The target is a BadM/Rrf2-like transcriptional regulator from Bacillota.

Target sequence: MQLSRQGDYAIRTVLELAKVYPETLAIKHIATKQDIPLPFLKKIIQSLAKSGLVETIRGAQGGVKLWSPPEKITLRHIIEAIDGPITINRCLMGENVCFRQPTCAVHRALAQAKQSFLTELEKHSVGSLLAAEAKARNQKTKSQR

Starting minibinder sequence: PSFREQDRFMRRWARRERRAFRRNGFDDERVDEDELFDPRSPAGRLWNEMNREFDRAEREFMQ

The predicted pose of the binder on its target:
């Protein structure tokens, strides 16, 4: 499994929206600030909206805003909105995908690894990531004095 | 594939999308997001079709 470039852009987009939650940002503003090609930002926003993570606002004052508080949005939510359900191996894509599944020790081990990975992604909310970035900037500034 | 390779793949797709919109009579720079995100509009239907094609191609590219 590899984080897609779209997934990376989606995380960065949600972080920008979280900085101004609950305010709206223009789509072009986000594209410029994050250096994302505008057609792909529009695609990403459509996917995030379909998953219930953002709301698009119509009109001249329009744009995009988070649907939920940043503290309720996890990395898992964002990655799965863009790349679909997370799987590590083909045999984890659903029940009866592999003829070995009922007794496969490898399947059970990989299922446990998948669950650990999902649990780690769920630990990190957008709100906590913003707080961690703020701390890192403050520490970096002190070091550069 | 690296993020740089993914960015090149995405830029090629953006050019293809722009050409497809022009062939269908849309100004790709001026299509309003309200229209584009409406799945019942002609622009929205084309947009969703292009995105489904991109998702399929990206899955093969990413393996």
């Amino acid at each position: 499994m590899q984080l897609s470039r779209q997934g990376d852009y989606a995380i960065r987009t949600v972080l920008e929206l979280a900085k101004v939650y609950p305010e709206t940002l223009a789509i072009k503003h986000i594209a410029t600030k994050q250096d994302i090609p505008l057609p792909f930002l529009k695609k990403i926003i459509q996917s995030l909206a379909k998953s219930g993570l953002v709301e698009t606002i119509r009109g001249a004052q329009g744009g995009v805003k988070l649907w939920s508080p940043p503290e309720k949005i996890t990395l898992r939510h964002i990655i799965e909105a863009i790349d679909g359900p997370i799987t590590i191996n083909r045999c984890l894509m659903g029940e009866n995908v592999c003829f070995r599944q009922p007794t496969c020790a490898v399947h059970r081990a990989l299922a446990q690894a998948k669950q650990s990975f999902l649990t780690e992604l769920e630990k990190h909310s957008v709100g906590s990531l913003l707080a961690a970035e703020a701390k890192a900037r403050n520490q970096k500034t002190k070091s550069q004095r | 594939p690296s993020f740089r390779e993914q960015d090149r793949f995405m830029r090629r797709w953006a050019r293809r999308e722009r050409r497809a919109f022009r062939r269908n009579g849309f100004d790709d720079e001026r299509v309003d997001e309200d229209e584009l995100f409406d799945p019942r509009s002609p622009a929205g239907r084309l947009w969703n079709e292009m995105n489904r094609e991109f998702d399929r191609a990206e899955r093969e590219f990413m393996q």

All structures and outcomes here are computed predictions that no measurement has verified.

## Mutant 1: E29D

Problem: Is E29D, in a binder loop, a good or bad idea for binding?

Solution: Neither, really; predicted binding holds steady. Neither acid makes a lasting contact with the target, so shortening the side chain probably has little to disturb. The starting design remains the incumbent, the best design so far and the basis of the next mutant.

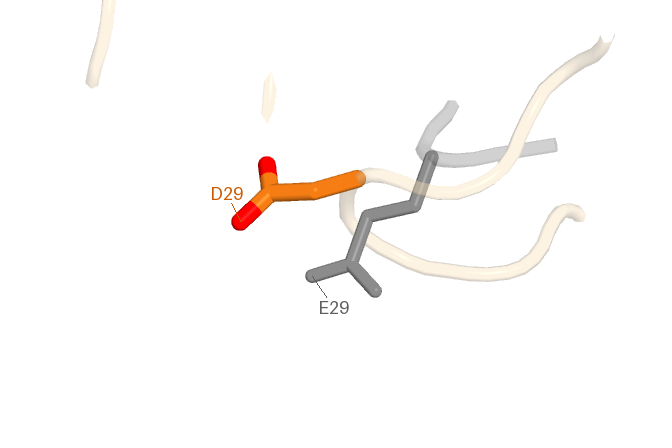
E29D, with no target residue near enough to draw; close-ups show the old side chain in gray, the new in orange and target residues in blue. Only one of the repeated predictions is pictured each time, with dashes for its possible hydrogen bonds; some don't hold up in repeat predictions, and the text doesn't count them.

## Mutant 2: D28F

Problem: Does the loop mutant D28F bind more tightly or more loosely than the incumbent?

Solution: More tightly, the model predicts. Aspartate has no stable partner, whereas phenylalanine rests against target P39 and K42. The proline ring and the lysine's hydrocarbon stem plausibly suit a nonpolar ring. Elsewhere, binder R18 reaches target P39, while binder F37 leaves target K42 and T56. D28F is carried forward.

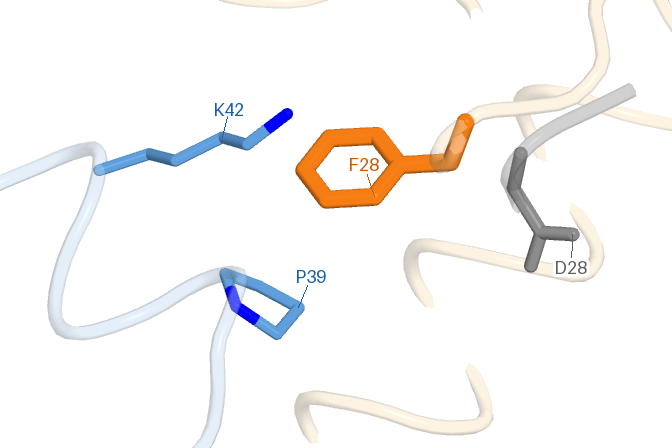
D28F with target P39 and K42.

## Mutant 3: F37S

Problem: Does F37S, in binder helix 2, weaken or strengthen the association?

Solution: It greatly weakens the predicted association. The incumbent's phenylalanine lies against target Q46, and serine may be too small and polar to replace it. The mutant cannot be placed reliably on the target, so its contacts are unknown. F37 stays.

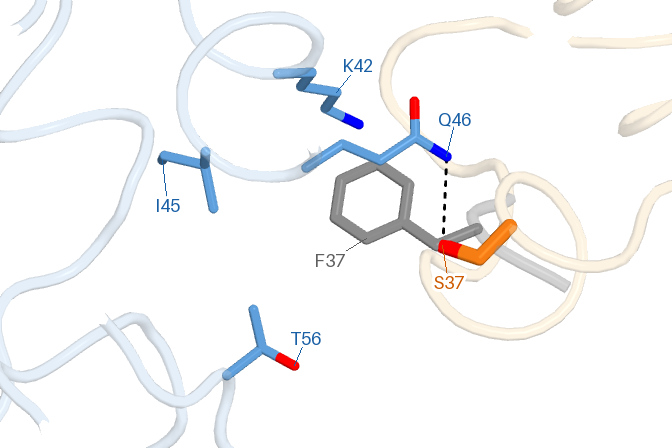
F37S with target K42, I45, Q46 and T56.

## Mutant 4: D7E

Problem: How would you characterise the impact of D7E, in binder helix 1, on the bound state?

Solution: Its modelled stability is essentially unaltered. In this incumbent, aspartate only grazes target R5. The longer glutamate forms a salt bridge with it but also approaches the negative target D35, so attraction and repulsion may cancel. D7E is not kept.

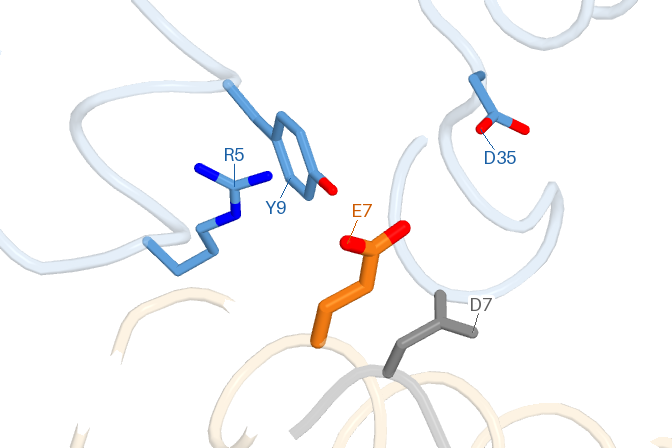
D7E with target R5, Y9 and D35.

## Mutant 5: E33D

Problem: E33D, in binder helix 2: good idea or bad idea?

Solution: Good idea; predicted affinity rises. Aspartate keeps the salt bridge to target K42 but gives up contact with target I27, which binder F37 now touches. Binder P1 and F3 also gain contacts with target Q2 and D8, respectively. The shorter acid may let the binder settle more favorably. E33D joins the incumbent.

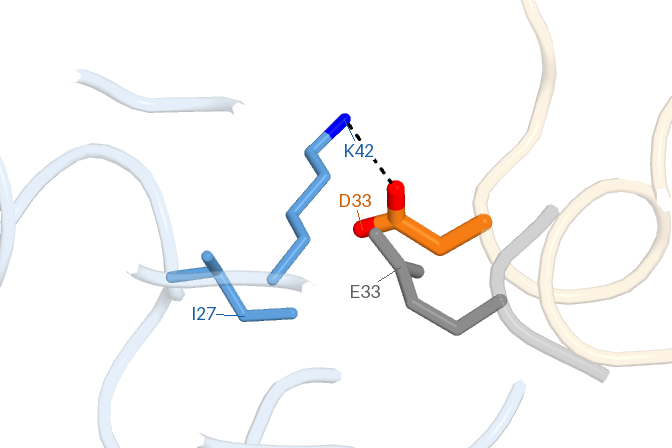
E33D with target I27 and K42.

## Mutant 6: D34Q

Problem: With D34Q in helix 2, does the binder hold the target more tightly or more loosely?

Solution: More loosely, by prediction. Aspartate lies against target R58 and pairs with its positive charge. Neutral glutamine keeps the contact but loses the salt bridge, the likely cause of the decline. D34 stays.

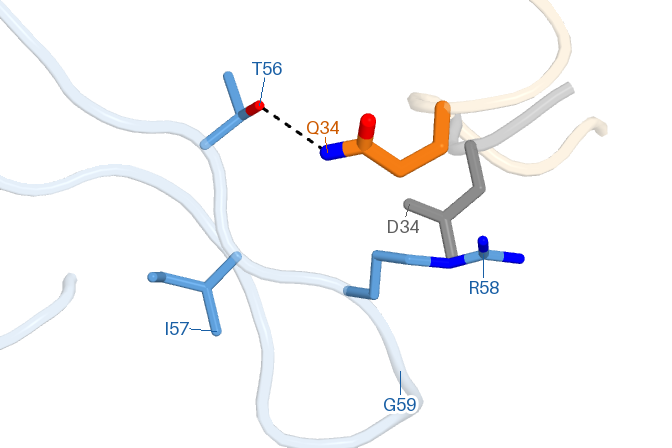
D34Q with target T56, I57, R58 and G59.

## Mutant 7: D7L

Problem: Does D7L, in binder helix 1, weaken or strengthen the association?

Solution: It weakens it in the model. In the current incumbent, aspartate sits against target R5, forms a salt bridge with it and hydrogen-bonds to target Y9. Leucine can make neither polar interaction and merely brushes that tyrosine, suggesting that this site needs polar chemistry. The incumbent stands.

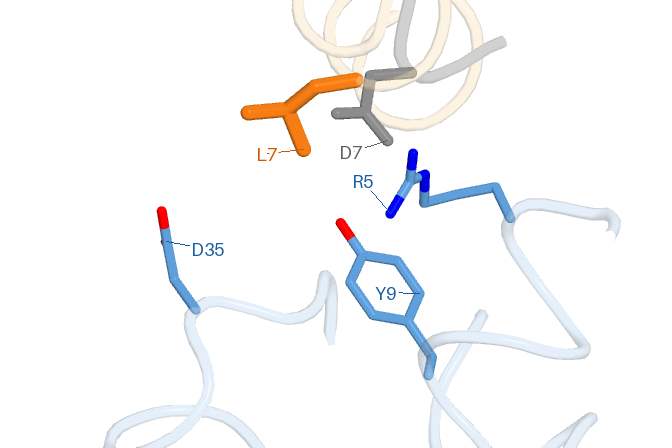
D7L with target R5, Y9 and D35.

## Mutant 8: F37Q

Problem: What does F37Q, in binder helix 2, do to the bound state?

Solution: The modelled bound state is destabilised. Phenylalanine now nestles against target I27, K42 and T56, while glutamine finds no lasting partner. Together with the serine result, this suggests that the patch prefers a large nonpolar side chain. F37 is retained.

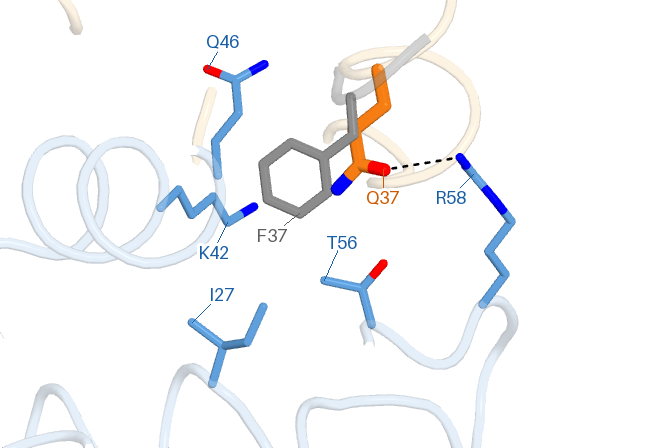
F37Q with target I27, K42, Q46, T56 and R58.

## Mutant 9: F3R

Problem: Is F3R, early in binder helix 1, a good or bad idea?

Solution: Bad idea; predicted binding drops. Phenylalanine lies against target R5 and D8. Arginine still touches target R5, but brings a positive charge beside it, which probably repels. The backbone hydrogen bond from binder P1 to target Q2 also disappears. F3R is discarded.

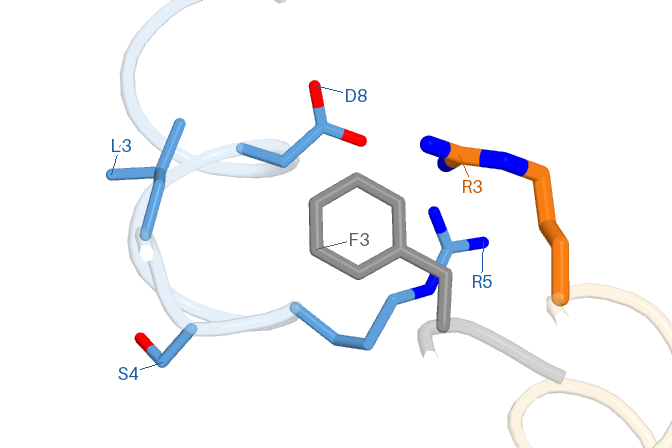
F3R with target L3, S4, R5 and D8.

## Mutant 10: D7W

Problem: Would you expect the helix 1 mutant D7W to bind more tightly or more loosely than the incumbent?

Solution: Far more loosely, according to the prediction. Aspartate's salt bridge to target R5 and hydrogen bond to target Y9 give way to glancing contacts. Like leucine, tryptophan lacks the charge, and its greater bulk may explain the larger penalty. D7 stays.

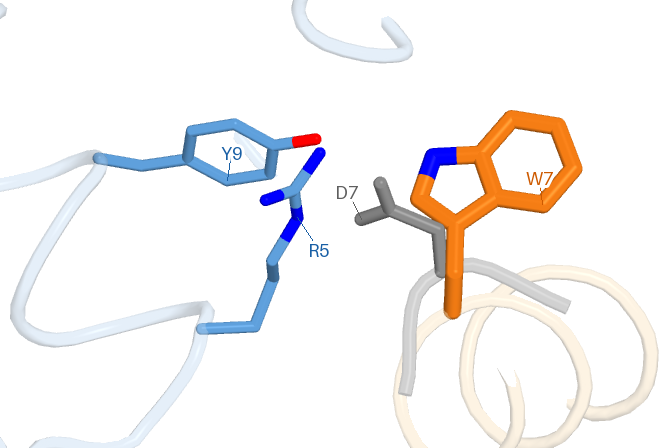
D7W with target R5 and Y9.

## Mutant 11: D34T

Problem: Does D34T, in binder helix 2, weaken or strengthen the association?

Solution: It weakens the computed association. Threonine, like glutamine, touches target R58 without replacing aspartate's salt bridge. Two differently shaped neutral residues both fall short, which points to charge as the useful feature. The incumbent is unchanged.

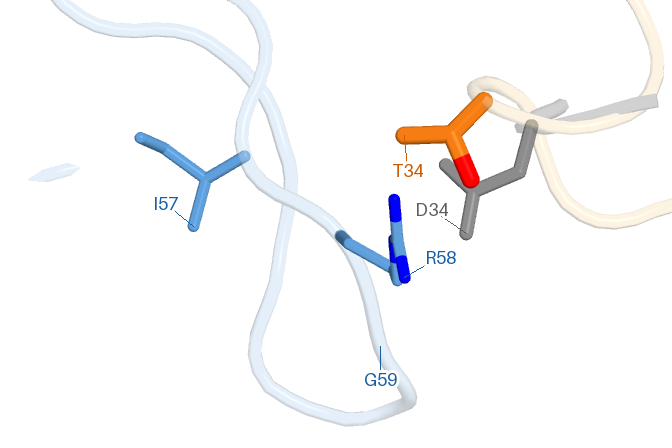
D34T with target I57, R58 and G59.

## Mutant 12: F28Y

Problem: How does the binder loop substitution F28Y affect the bound state?

Solution: The bound state is predicted to be destabilised. Phenylalanine rests on target P39, whereas tyrosine only skims it. Binder W13 also loses target F40, and binder D55 its salt bridge to target K43, although other contacts form. The added hydroxyl may suit this nonpolar spot poorly and shift the binder. F28 stays.

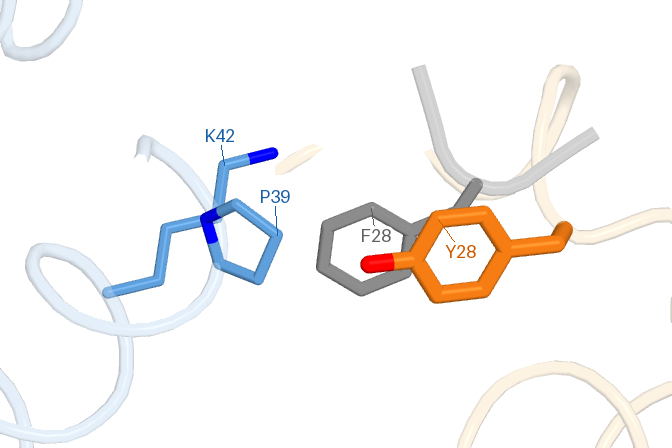
F28Y with target P39 and K42.

## Mutant 13: Q6D

Problem: Q6D, in binder helix 1: good idea or bad idea?

Solution: Bad idea; predicted binding drops sharply. Glutamine lies against target R5 and hydrogen-bonds to its backbone. Aspartate instead forms a salt bridge with that arginine, while binder D7 loses its own. The neighboring acids may compete for one partner, so the backbone bond is lost with no net gain in charge pairing there. Q6D is not kept.

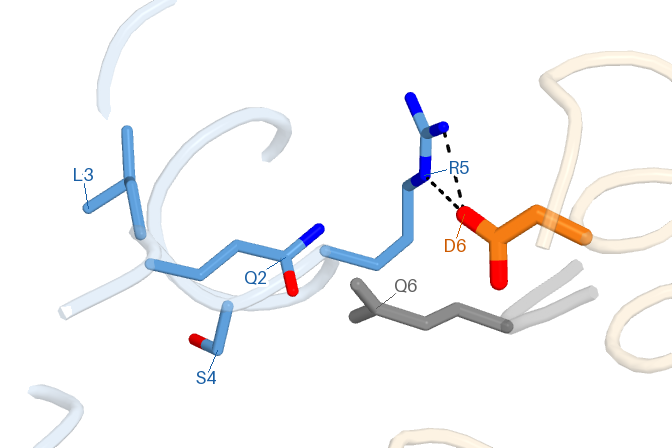
Q6D with target Q2, L3, S4 and R5.

## Mutant 14: M10A

Problem: Does the helix 1 mutant M10A bind more tightly or more loosely than the incumbent?

Solution: More loosely, in the model. Methionine spans target R5, Q6, Y9 and F40; alanine reaches only the last. Binder W13 also loses contact with target F40. A lone methyl group probably leaves this space underfilled. The incumbent stands.

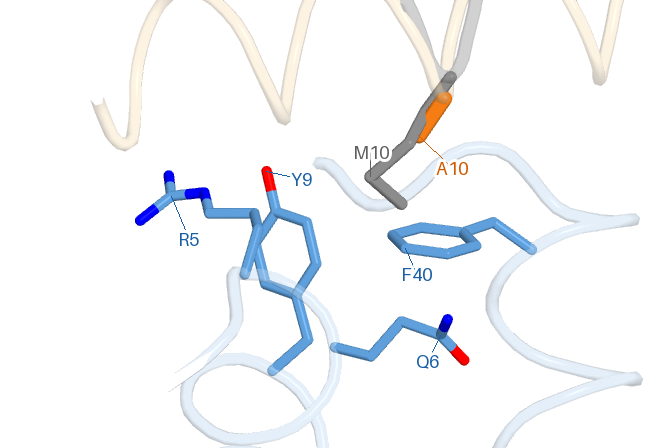
M10A with target R5, Q6, Y9 and F40.

## Mutant 15: M10I

Problem: Does M10I, in binder helix 1, weaken or strengthen the association?

Solution: It strengthens the predicted association. Isoleucine keeps methionine's contacts with target R5 and F40, and trades target Q6 and Y9 for P37. Nearby, binder R11 gains a salt bridge to target D35 and a hydrogen bond to its backbone, and binder W13 reaches target P39. The branched nonpolar side chain may seat the helix better against these prolines. M10I is carried forward.

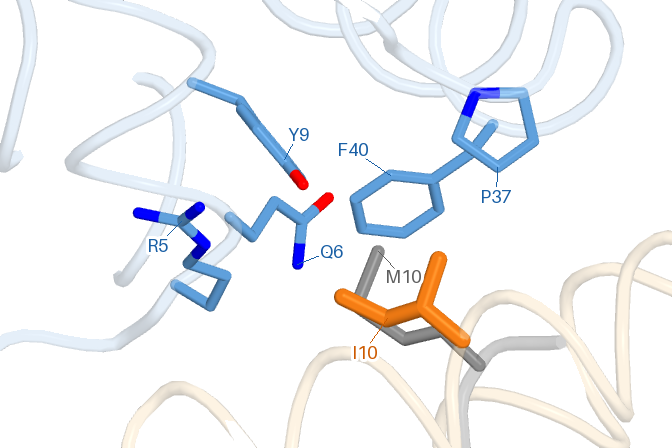
M10I with target R5, Q6, Y9, P37 and F40.

## Mutant 16: F3D

Problem: How would you characterise the impact of F3D, in binder helix 1, on the bound state?

Solution: The computed bound state is destabilised. Phenylalanine covers target S4, R5 and D8, while aspartate hardly reaches the arginine. Since substitutions of either charge do worse here, the ring's broad packing surface is probably what matters. F3 stays.

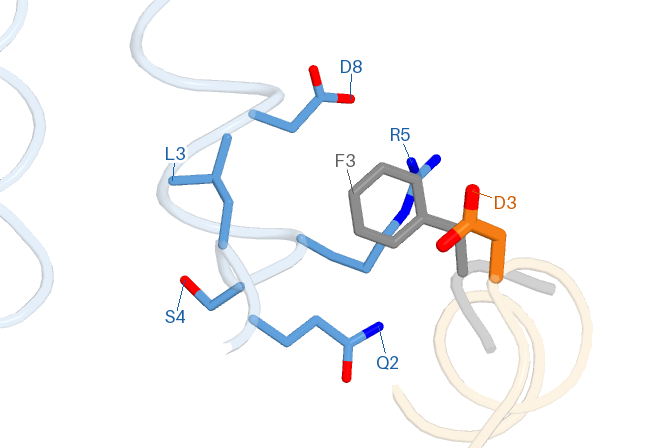
F3D with target Q2, L3, S4, R5 and D8.

## The resulting design

The best design carries M10I, D28F and E33D. It is predicted to bind far better than the start, with a confidently modelled interface.

Final sequence: PSFREQDRFIRRWARRERRAFRRNGFDFERVDDDELFDPRSPAGRLWNEMNREFDRAEREFMQ

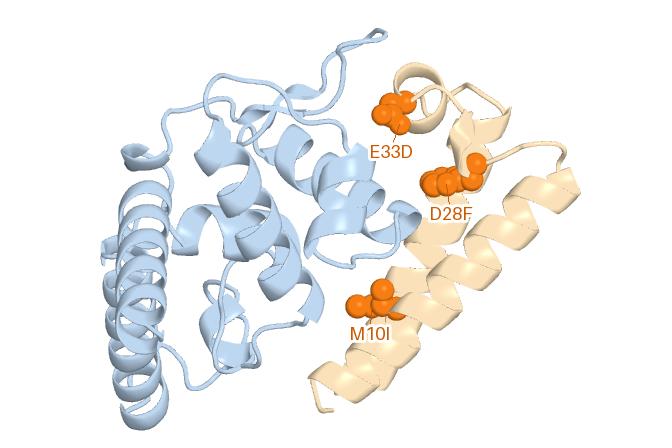
The final complex, with the target pale blue, the binder pale orange and the substituted side chains as orange spheres.

## What this target wants

In binder helix 1, the predictions favor surrounding target R5 with an aromatic ring at position 3, a backbone-bonding glutamine at 6 and an acid at 7. Binder position 10 favors nonpolar bulk against target P37 and F40, with isoleucine ahead of methionine and alanine behind both.

In the binder's loop and helix 2, they favor phenylalanine at 28, against target P39, and at 37, near target Q46. Aspartates at 33 and 34 pair with target K42 and R58. Binder W47, N51, F54 and D55 in helix 3 all contact target K43, but their preferences are untested.

The predictions argue against a charge at binder position 3, aspartate at 6, large hydrophobic residues at 7, tyrosine at 28, neutral residues at 34 and polar replacements for the ring at 37.